An arginine on a surface helix marks this site on N-(5'-phosphoribosyl)anthranilate isomerase from Bacteroidales, an enzyme of tryptophan biosynthesis. Threonines, acidic residues and aromatic rings share the helix, and loops lie alongside it. The binder is a nanobody, numbered sequentially along its chain, as is the target. All structures and changes in binding described here come from computation, and none has been checked by measurement.

Target sequence: MNLLVKVCGMTDGENIRRVEELGVDFIGFVFYPRSPRFVYQMPDYLPRRARRIGVFVNETKETVLTYADRFELDYVQLHGKESPLYCQSLRKSHGLKVIKAFHLATPRNVAATEAYHGTCDYFLFESKTPQLGGTGRQFDWSLLHRYAGRTPFFLSGGLNAGSANAIRQFHHPQLAGIDLNSRFETTPGLKDVERLRGFLQELTQ

Starting nanobody: QVQLVESGGGLVQVGGSLRLSCVVSGSIPSLKDIGWYRQAPGKRREMVADIFSNGTQLYAGSVKGRFTISRDNAKKTSYLQMNNVKPEDTGVYYCRLGASKSYWGQGTQVTVSS

The predicted pose of the binder on its target:
């Protein structure tokens, strides 16, 4: 199983370079001003091999396109209430690919993805990472099996260094990759390179 | 129909300061995302700073801590405050309105002398 690896929320050029050297597939930048990972300065190094993703929340198309031009983004990730029409119209712009994020907490949240069929290149599903409960480990990813669409997706939602076994045991025909962010940081916007290295090595075992 | 006019360029000594202005006129309802670029002789035009309609800012790493971009929506004007200028800041400074389809000013020359 060859999972794509997305590392999101990066801000610092040297940190970006070191993470890219691990062989990750995507590096993400957050362009939402209220995020502690918001990019307010152009990093002095941008990915040369990994694909570039810009993350937006309910932003105007004009501003999304401005960031895509400045950062030479390959993908835009829409993490708000952006409509299927908005997603589709962005895909027609300058060869951009579109990721639409969904928070999956209920079957209704899964059903909402149906309206986005054919409008996005990937989905990103934020679901609770499995954790130990009173009766042992629970797999909060059970809702993901309700997803019957054809759009491939990234698994997200608090993945951490202990998640490798749960990821290896999770099977879905549309699972394309994983999204790594806050649980792999030294501080917001700076990734712990050695923690990422160790996790990626464990994941491939 | 949309014109951008830069002003405030000129000769400035290393370590000095200069303030550039970009006035946008013509048939636009509001000042949109606007930025500053510069081009040194023989080099490609490069981004210096952007200020977005929501007020957030983005800077090139080469100018961080030295330059400040701002906007006055009522005057449809963007400003670039250049402090502690260096020889590598020499070039023609352009303002840019928009993204893929964008409007450019004619530029204003900044020359940093020792």
């Amino acid at each position: 199983m060859n999972l794509l690896v997305k590392v999101c929320g990066m801000t610092d050029g040297e940190n970006i370079r070191r993470v890219e050297e691990l062989g990750v597939d995507f590096i993400g930048f957050v362009f939402y001003p209220r995020s502690p990972r918001f990019v307010y300065q152009m990093p002095d190094y941008l990915p040369r091999r990994a694909r570039r993703i810009g993350v937006f929340v309910n932003e105007t198309k004009e501003t999304v396109l401005t960031y895509a031009d400045r950062f030479e983004l390959d993908y835009v990730q829409l993490h708000g209430k952006e409509s299927p029409l908005y997603c589709q119209s962005l895909r027609k712009s300058h060869g951009l690919k579109v990721i639409k994020a969904f928070h999956l907490a209920t079957p209704r949240n899964v059903a909402a993805t149906e309206a986005y069929h054919g409008t996005c290149d990937y989905f990103l599903f934020e679901s609770k990472t499995p954790q130990l409960g009173g009766t042992g480990r629970q797999f909060d990813w059970s809702l993901l099996h309700r997803y019957a669409g054809r759009t491939p997706f990234f698994l997200s939602g608090g993945l951490n260094a202990g998640s490798a076994n749960a990821i290896r045991q999770f099977h879905h025909p549309q699972l394309a990759g994983i999204d790594l962010n806050s649980r792999f940081e030294t501080t917001p916007g700076l990734k712990d390179v050695e923690r990422l290295r160790g996790f990626l090595q464990e994941l491939t075992q | 129909q949309v014109q951008l006019v830069e002003s405030g360029g000129g000769l400035v000594q290393v370590g000095g300061s200069l303030r550039l202005s970009c006035v946008v006129s013509g048939s636009i309802p509001s000042l949109k995302d606007i930025g500053w670029y510069r081009q040194a002789p023989g080099k490609r035009r490069e981004m210096v700073a952007d200020i977005f309609s929501n007020g957030t800012q983005l800077y090139a790493g080469s100018v961080k801590g030295r330059f400040t971009i701002s906007r006055d929506n009522a005057k449809k004007t963007s400003y670039l405050q250049m402090n502690n200028v260096k020889p590598e800041d020499t070039g023609v400074y352009y303002c840019r309105l928009g993204a893929s389809k964008s409007y450019w000013g004619q530029g204003t020359q900044v020359t940093v002398s020792s």

That arginine is the target's R70. At the start, the binder's D50 forms a salt bridge with it and the binder's Y37 a hydrogen bond. From CDR2, F52 lies against the target helix, while T56 and L58 reach the loop spanning target P33 to M42. From CDR3, R96 pairs with target D69. This design serves as the current lead until a variant improves on it.

T56V/R96Q/G98N is predicted to destabilize the complex severely. No reliable binding pose emerges, so only the old contacts offer clues. Binder T56 rests on target P33 and F38, R96 supplies the charge that pairs with target D69, and G98 grazes target T66 and R70. Losing the salt bridge or crowding the helix with asparagine could each be costly, but the swaps cannot be separated.

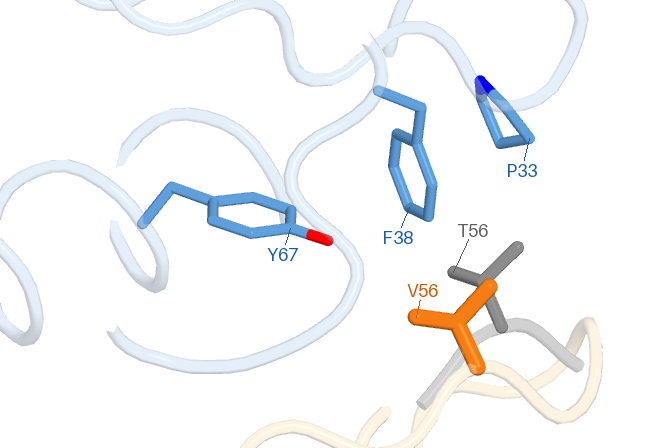
Binder swap T56V near target P33, F38 and Y67, with the old side chain gray, the new one orange and target residues blue. These views use one predicted model apiece and draw its polar contacts as dashes; only those that persist from model to model count as bonds in the text.

D33A/S53D/S100L is expected to enhance affinity. In CDR1, alanine gives up the aspartate's hydrogen bonds to target T63 and T66 but still touches T66. In CDR2, D53 hydrogen-bonds to target T60 and T63, including the T63 backbone, and lies against E62, where serine only brushed T63. A carboxylate suits such a cluster of hydrogen-bond donors. In CDR3, L100 trades a hydrogen bond to target H94 for packing against H94 and D69. Binder T56 also gains a hydrogen bond to target Y67. The credit belongs to the set, and all three swaps enter the current lead.

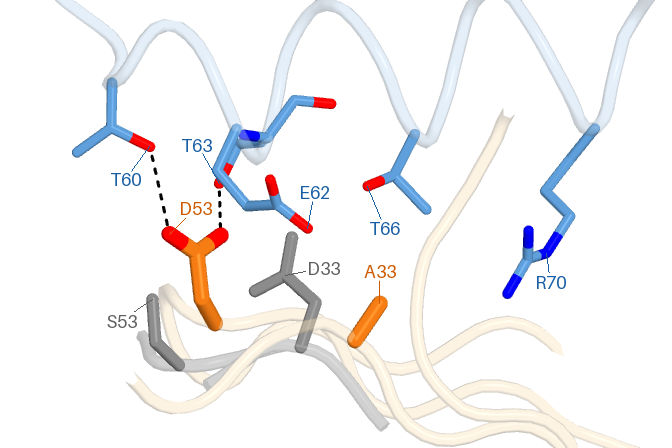
Binder swaps D33A and S53D beside target T60, E62, T63, T66 and R70.

With T56V/R96D/L100Y, the nanobody is expected to be a much weaker binder, and its placement becomes uncertain. Valine lacks the hydroxyl that binder T56 offers to target Y67, and tyrosine adds bulk where L100 meets target D69 and H94. Aspartate at binder position 96 might suit target R70, but it would face D69 with a like charge, a plausible part of the loss.

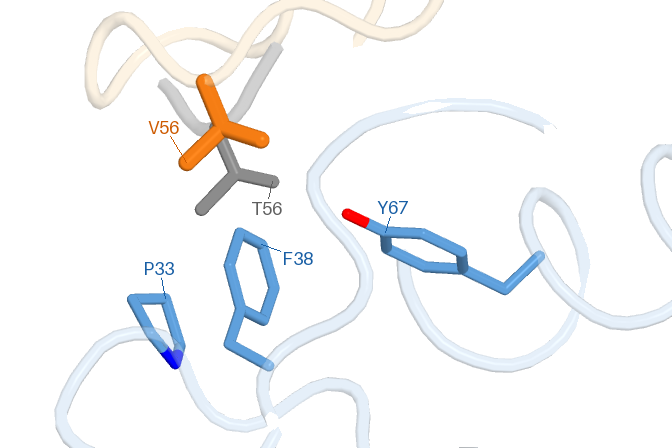
Binder swap T56V with target P33, F38 and Y67.

A33N/L58M is predicted to be highly damaging. The model finds no dependable pose. In the current lead, binder A33 sits against target T66, and L58 nestles among target Y40, Q41, M42 and F71. Methionine remains hydrophobic but is longer and more flexible, so it may fit that pocket poorly; the larger, polar asparagine could also be responsible.

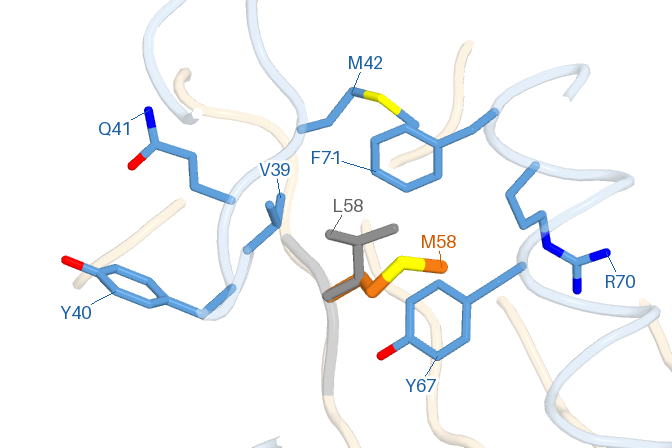
Binder swap L58M, overlaid on the earlier pose, among target Y40, Q41, M42 and F71.

A large drop in affinity is expected for F52E/T56I, which has no well-defined pose. The ring of binder F52 covers target T66, Y67 and R70. Glutamate could in principle pair with the arginine, but it would put a charge where a broad nonpolar face now lies. Isoleucine, meanwhile, cannot keep the hydrogen bond from binder position 56 to target Y67.

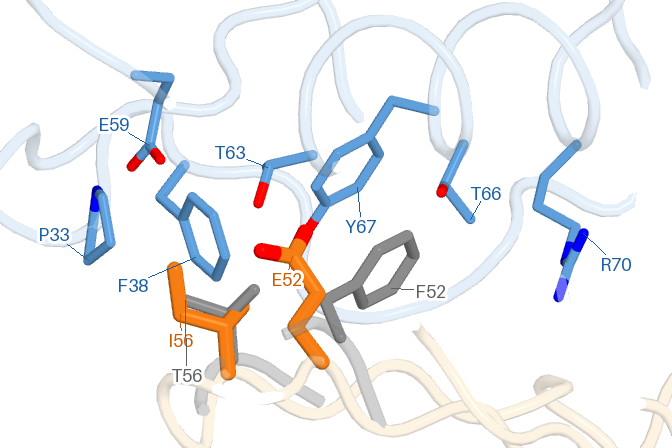
Binder swaps F52E and T56I, overlaid on the earlier pose, near target F38, T66, Y67 and R70.

A33W/T56W/A99R is predicted to destabilize the complex greatly, leaving no trustworthy arrangement of the chains. Each swap enlarges a small binder residue already touching the target: A33 at T66, T56 at P33, F38 and Y67, and A99 at T66 and D69. Crowding is a reasonable inference, even though the new arginine would complement the charge of target D69.

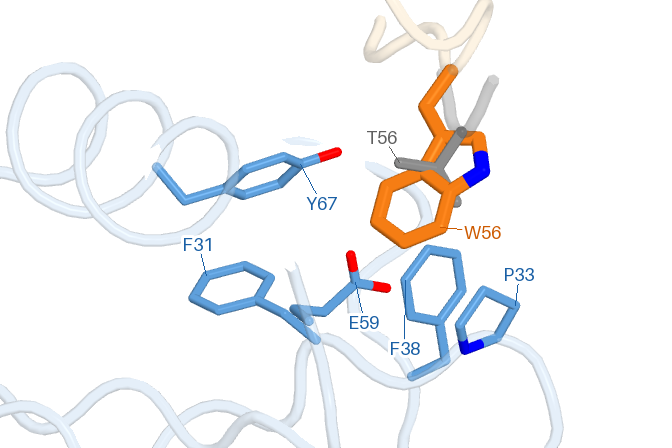
Binder swap T56W next to target F31, P33, F38 and Y67.

F52L/D53Y/G98I is expected to bind far more weakly. With no credible pose, the cause remains open. Leucine removes the binder's aromatic ring from target T66, Y67 and R70, and tyrosine replaces the compact carboxylate at target T60 and T63. Isoleucine adds a branched side chain just where the backbone of binder G98 hydrogen-bonds to target R70.

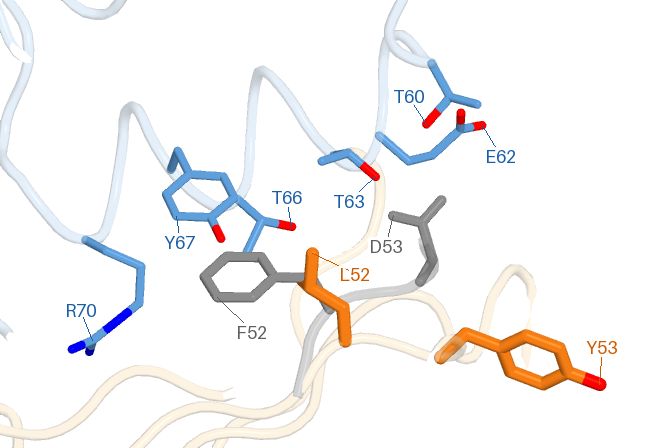
Binder swaps F52L and D53Y along target T60, T63, T66, Y67 and R70.

For A33G/D53A/Q57L, the prediction is a sharp reduction in affinity. Binder G33 loses the alanine's packing against target T66, and A53 keeps contact with target E62 but no hydrogen bonds to T60 or T63. Binder L57 only skims target Y40, as glutamine did, yet the backbone hydrogen bond between binder Y59 and target Y40 disappears. These scattered losses probably add up.

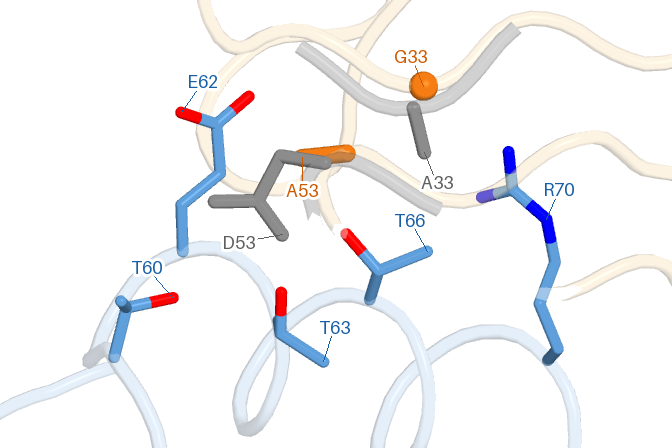
Binder swaps D53A and A33G facing target T60, E62, T63 and T66.

T56N on its own is predicted to stabilize the complex. Binder N56 keeps the packing against target F38 and the hydrogen bond to Y67, while letting go of P33. Binder N54 also loses contact with target E59. The amide may meet the tyrosine hydroxyl at a better angle, though the contacts alone do not explain the gain. The current lead now includes N56.

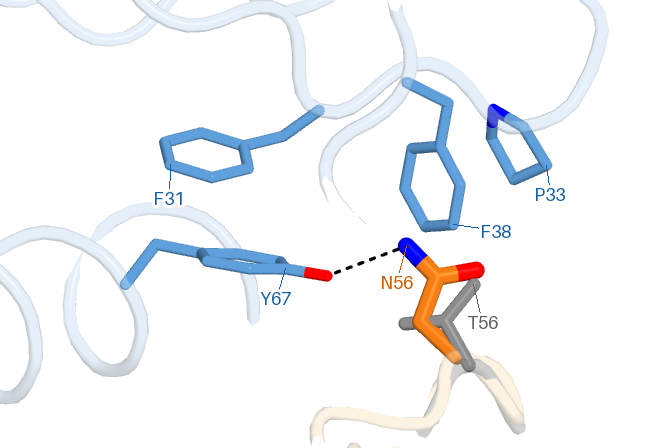
Binder swap T56N beside target F31, P33, F38 and Y67.

Y59S/L100K is predicted to be advantageous. Binder position 59 hydrogen-bonds to target Y40 and M42 backbone to backbone, and serine preserves this pairing without the ring. Binder K100 makes only glancing contact with target D69, where leucine packed against it. A positive charge near that aspartate may help, but no salt bridge appears and neither swap is tested alone. Both join the current lead.

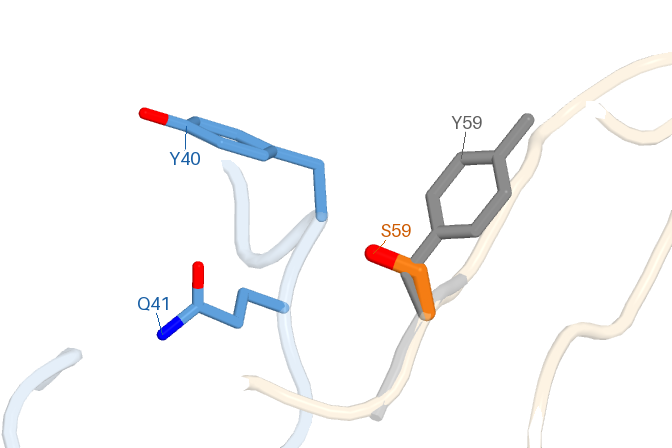
Binder swap Y59S alongside target Y40 and Q41.

L31Y/L58V is expected to reduce affinity drastically, and no convincing pose remains. Binder L31 in CDR1 is peripheral, just brushing target E62, whereas L58 fills the space among target Y40, Q41, M42 and F71. The shorter valine may leave that pocket underfilled, although a disturbance from the tyrosine cannot be excluded.

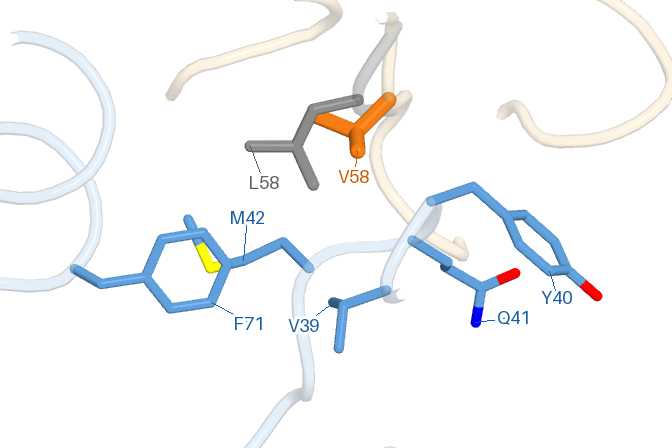
Binder swap L58V, overlaid on the earlier pose, among target Y40, Q41, M42 and F71.

The A33P/N56V/S59Y variant is expected to be a weaker binder. P33 of the binder still touches target T66, and V56 still rests on target F38 but cannot hydrogen-bond to Y67. Binder Y59 keeps the backbone pairing with target M42 and loses that with Y40. Binder K32 also loses a salt bridge to target E62, and D53 shifts from target T60 toward T66. Since the complex still forms with V56, valine alone may not account for the earlier losses of pose.

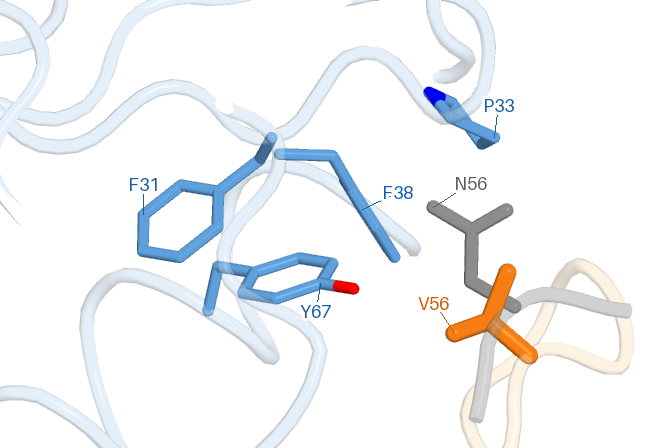
Binder swap N56V near target F31, P33, F38 and Y67.

D53S is predicted to be tolerated, with affinity about unchanged. The restored binder serine hydrogen-bonds to target T63 but gives up the bonds to T60 and the T63 backbone. The aspartate's richer network thus seems to bring little net benefit here, perhaps because it places a charge next to target E62. The current lead retains D53.

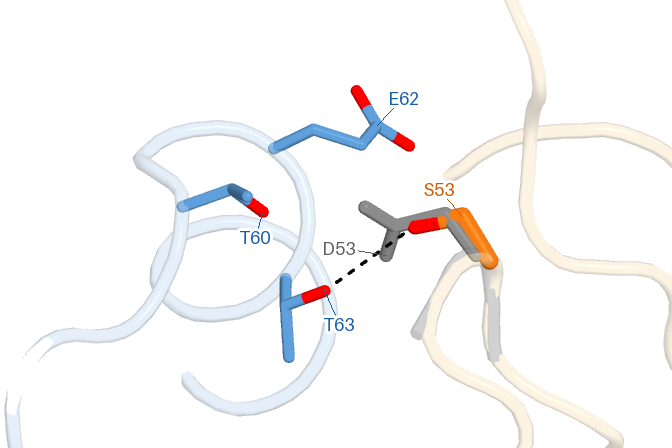
Binder swap D53S at target T60, E62 and T63.

F52I/L58I is predicted to destabilize the complex. Binder I52 still contacts target T66 and Y67, while I58 keeps target Q41, M42 and F71 and exchanges Y40 for Y67. Nearby, binder D53 loses its hydrogen bonds to target T60 and T63 and finds T66. Branching close to the backbone may reseat CDR2, suggesting that shape matters as well as hydrophobicity.

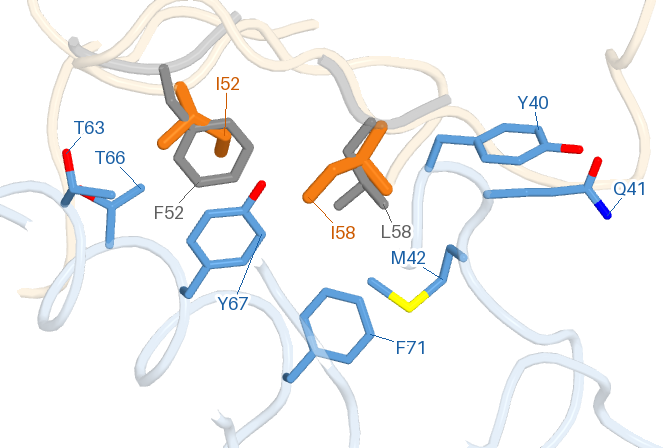
Binder swaps L58I and F52I against target Y40, M42, T66, Y67 and F71.

K32N/N56F/R96Q is predicted to be severely damaging and yields no reliable pose. The swaps remove the binder groups that form salt bridges to target E62 and D69 and the hydrogen bond to Y67. Every variant that replaces binder R96 fares this badly, but each carries other swaps, so the arginine's importance remains an inference.

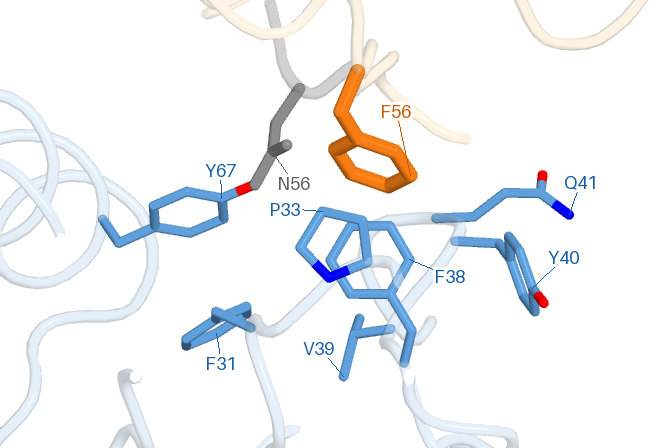
Binder swap N56F near target P33, F38, Y40 and Y67.

The single swap G98A is expected to make a far weaker binder. The backbone hydrogen bond from binder position 98 to target R70 vanishes, and alanine only grazes target E62 and R70. Binder D53 also loses its hold on target T63. Either a methyl group has no room here or CDR3 needs a backbone conformation that glycine permits. Both readings fit the losses with variants carrying asparagine or isoleucine at this position.

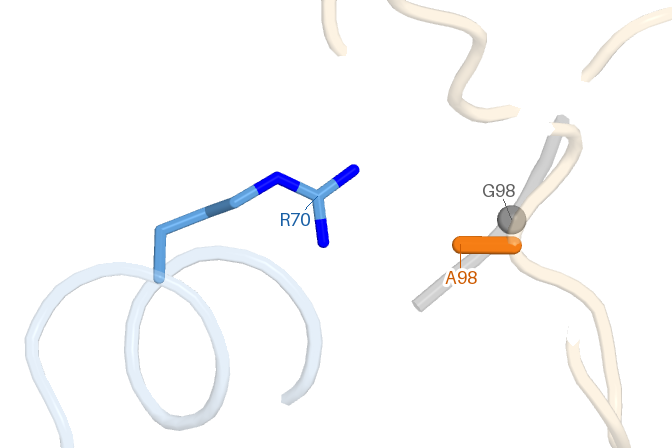
Binder swap G98A next to target R70.

F52S is expected to reduce affinity steeply. Where the binder's phenylalanine lay across target T66 and Y67, serine makes only faint contact with T63. Binder K32 loses its salt bridge to target E62, and D53 its bond to the target T63 backbone. The ring apparently both covers the helix and steadies neighbouring contacts, consistent with the poorer predictions for variants carrying glutamate, leucine or isoleucine here.

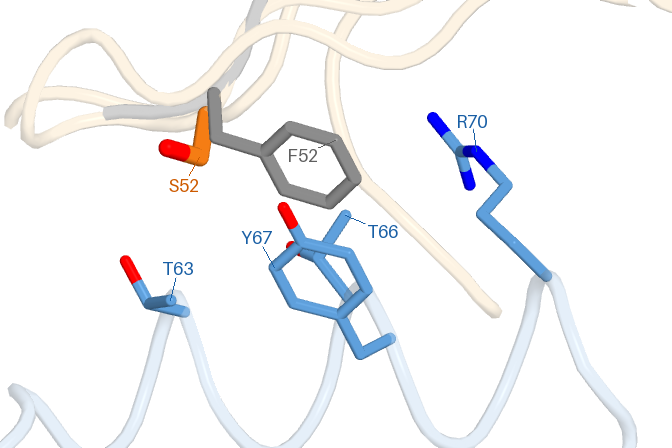
Binder swap F52S opposite target T63, T66, Y67 and R70.

The best design overall carries D33A/S53D/T56N/Y59S/S100K relative to the start. It is predicted to bind far more strongly than the starting nanobody, and its interface is modelled with confidence.

Final nanobody: QVQLVESGGGLVQVGGSLRLSCVVSGSIPSLKAIGWYRQAPGKRREMVADIFDNGNQLSAGSVKGRFTISRDNAKKTSYLQMNNVKPEDTGVYYCRLGAKKSYWGQGTQVTVSS

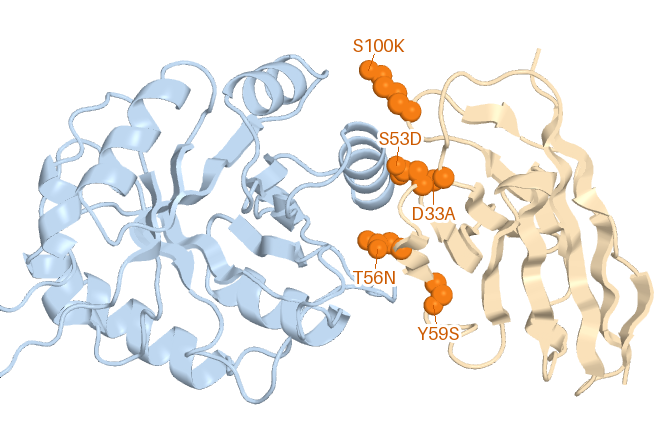
The whole final complex, with the target pale blue, the binder pale orange and side chains that differ from the start as orange spheres.

The predictions favor a binder that fits closely along the target helix and pairs with the adjacent loop. Single swaps give the firmest guidance: phenylalanine at binder position 52 to cover target T66 and Y67, glycine at 98 to bring the backbone up to target R70, and asparagine over threonine at 56 to meet target F38 and Y67. At binder position 53, either aspartate or serine can supply a hydrogen bond to target T63.

With less direct support, the predictions favor leucine at binder position 58 for the pocket of target Y40, Q41, M42 and F71, and small residues at binder 33 and 99 against target T66. Binder position 59 engages the target loop through its backbone, and serine suffices there. The modelled charge pairs worth preserving are binder K32 with target E62, binder D50 with target R70, and binder R96 with target D69. The predictions disfavor any side chain at binder position 98 and loss of the ring at 52, and more tentatively, bulk at 33 or 56, a reshaped side chain at 58, or removal of the positive charge at 96.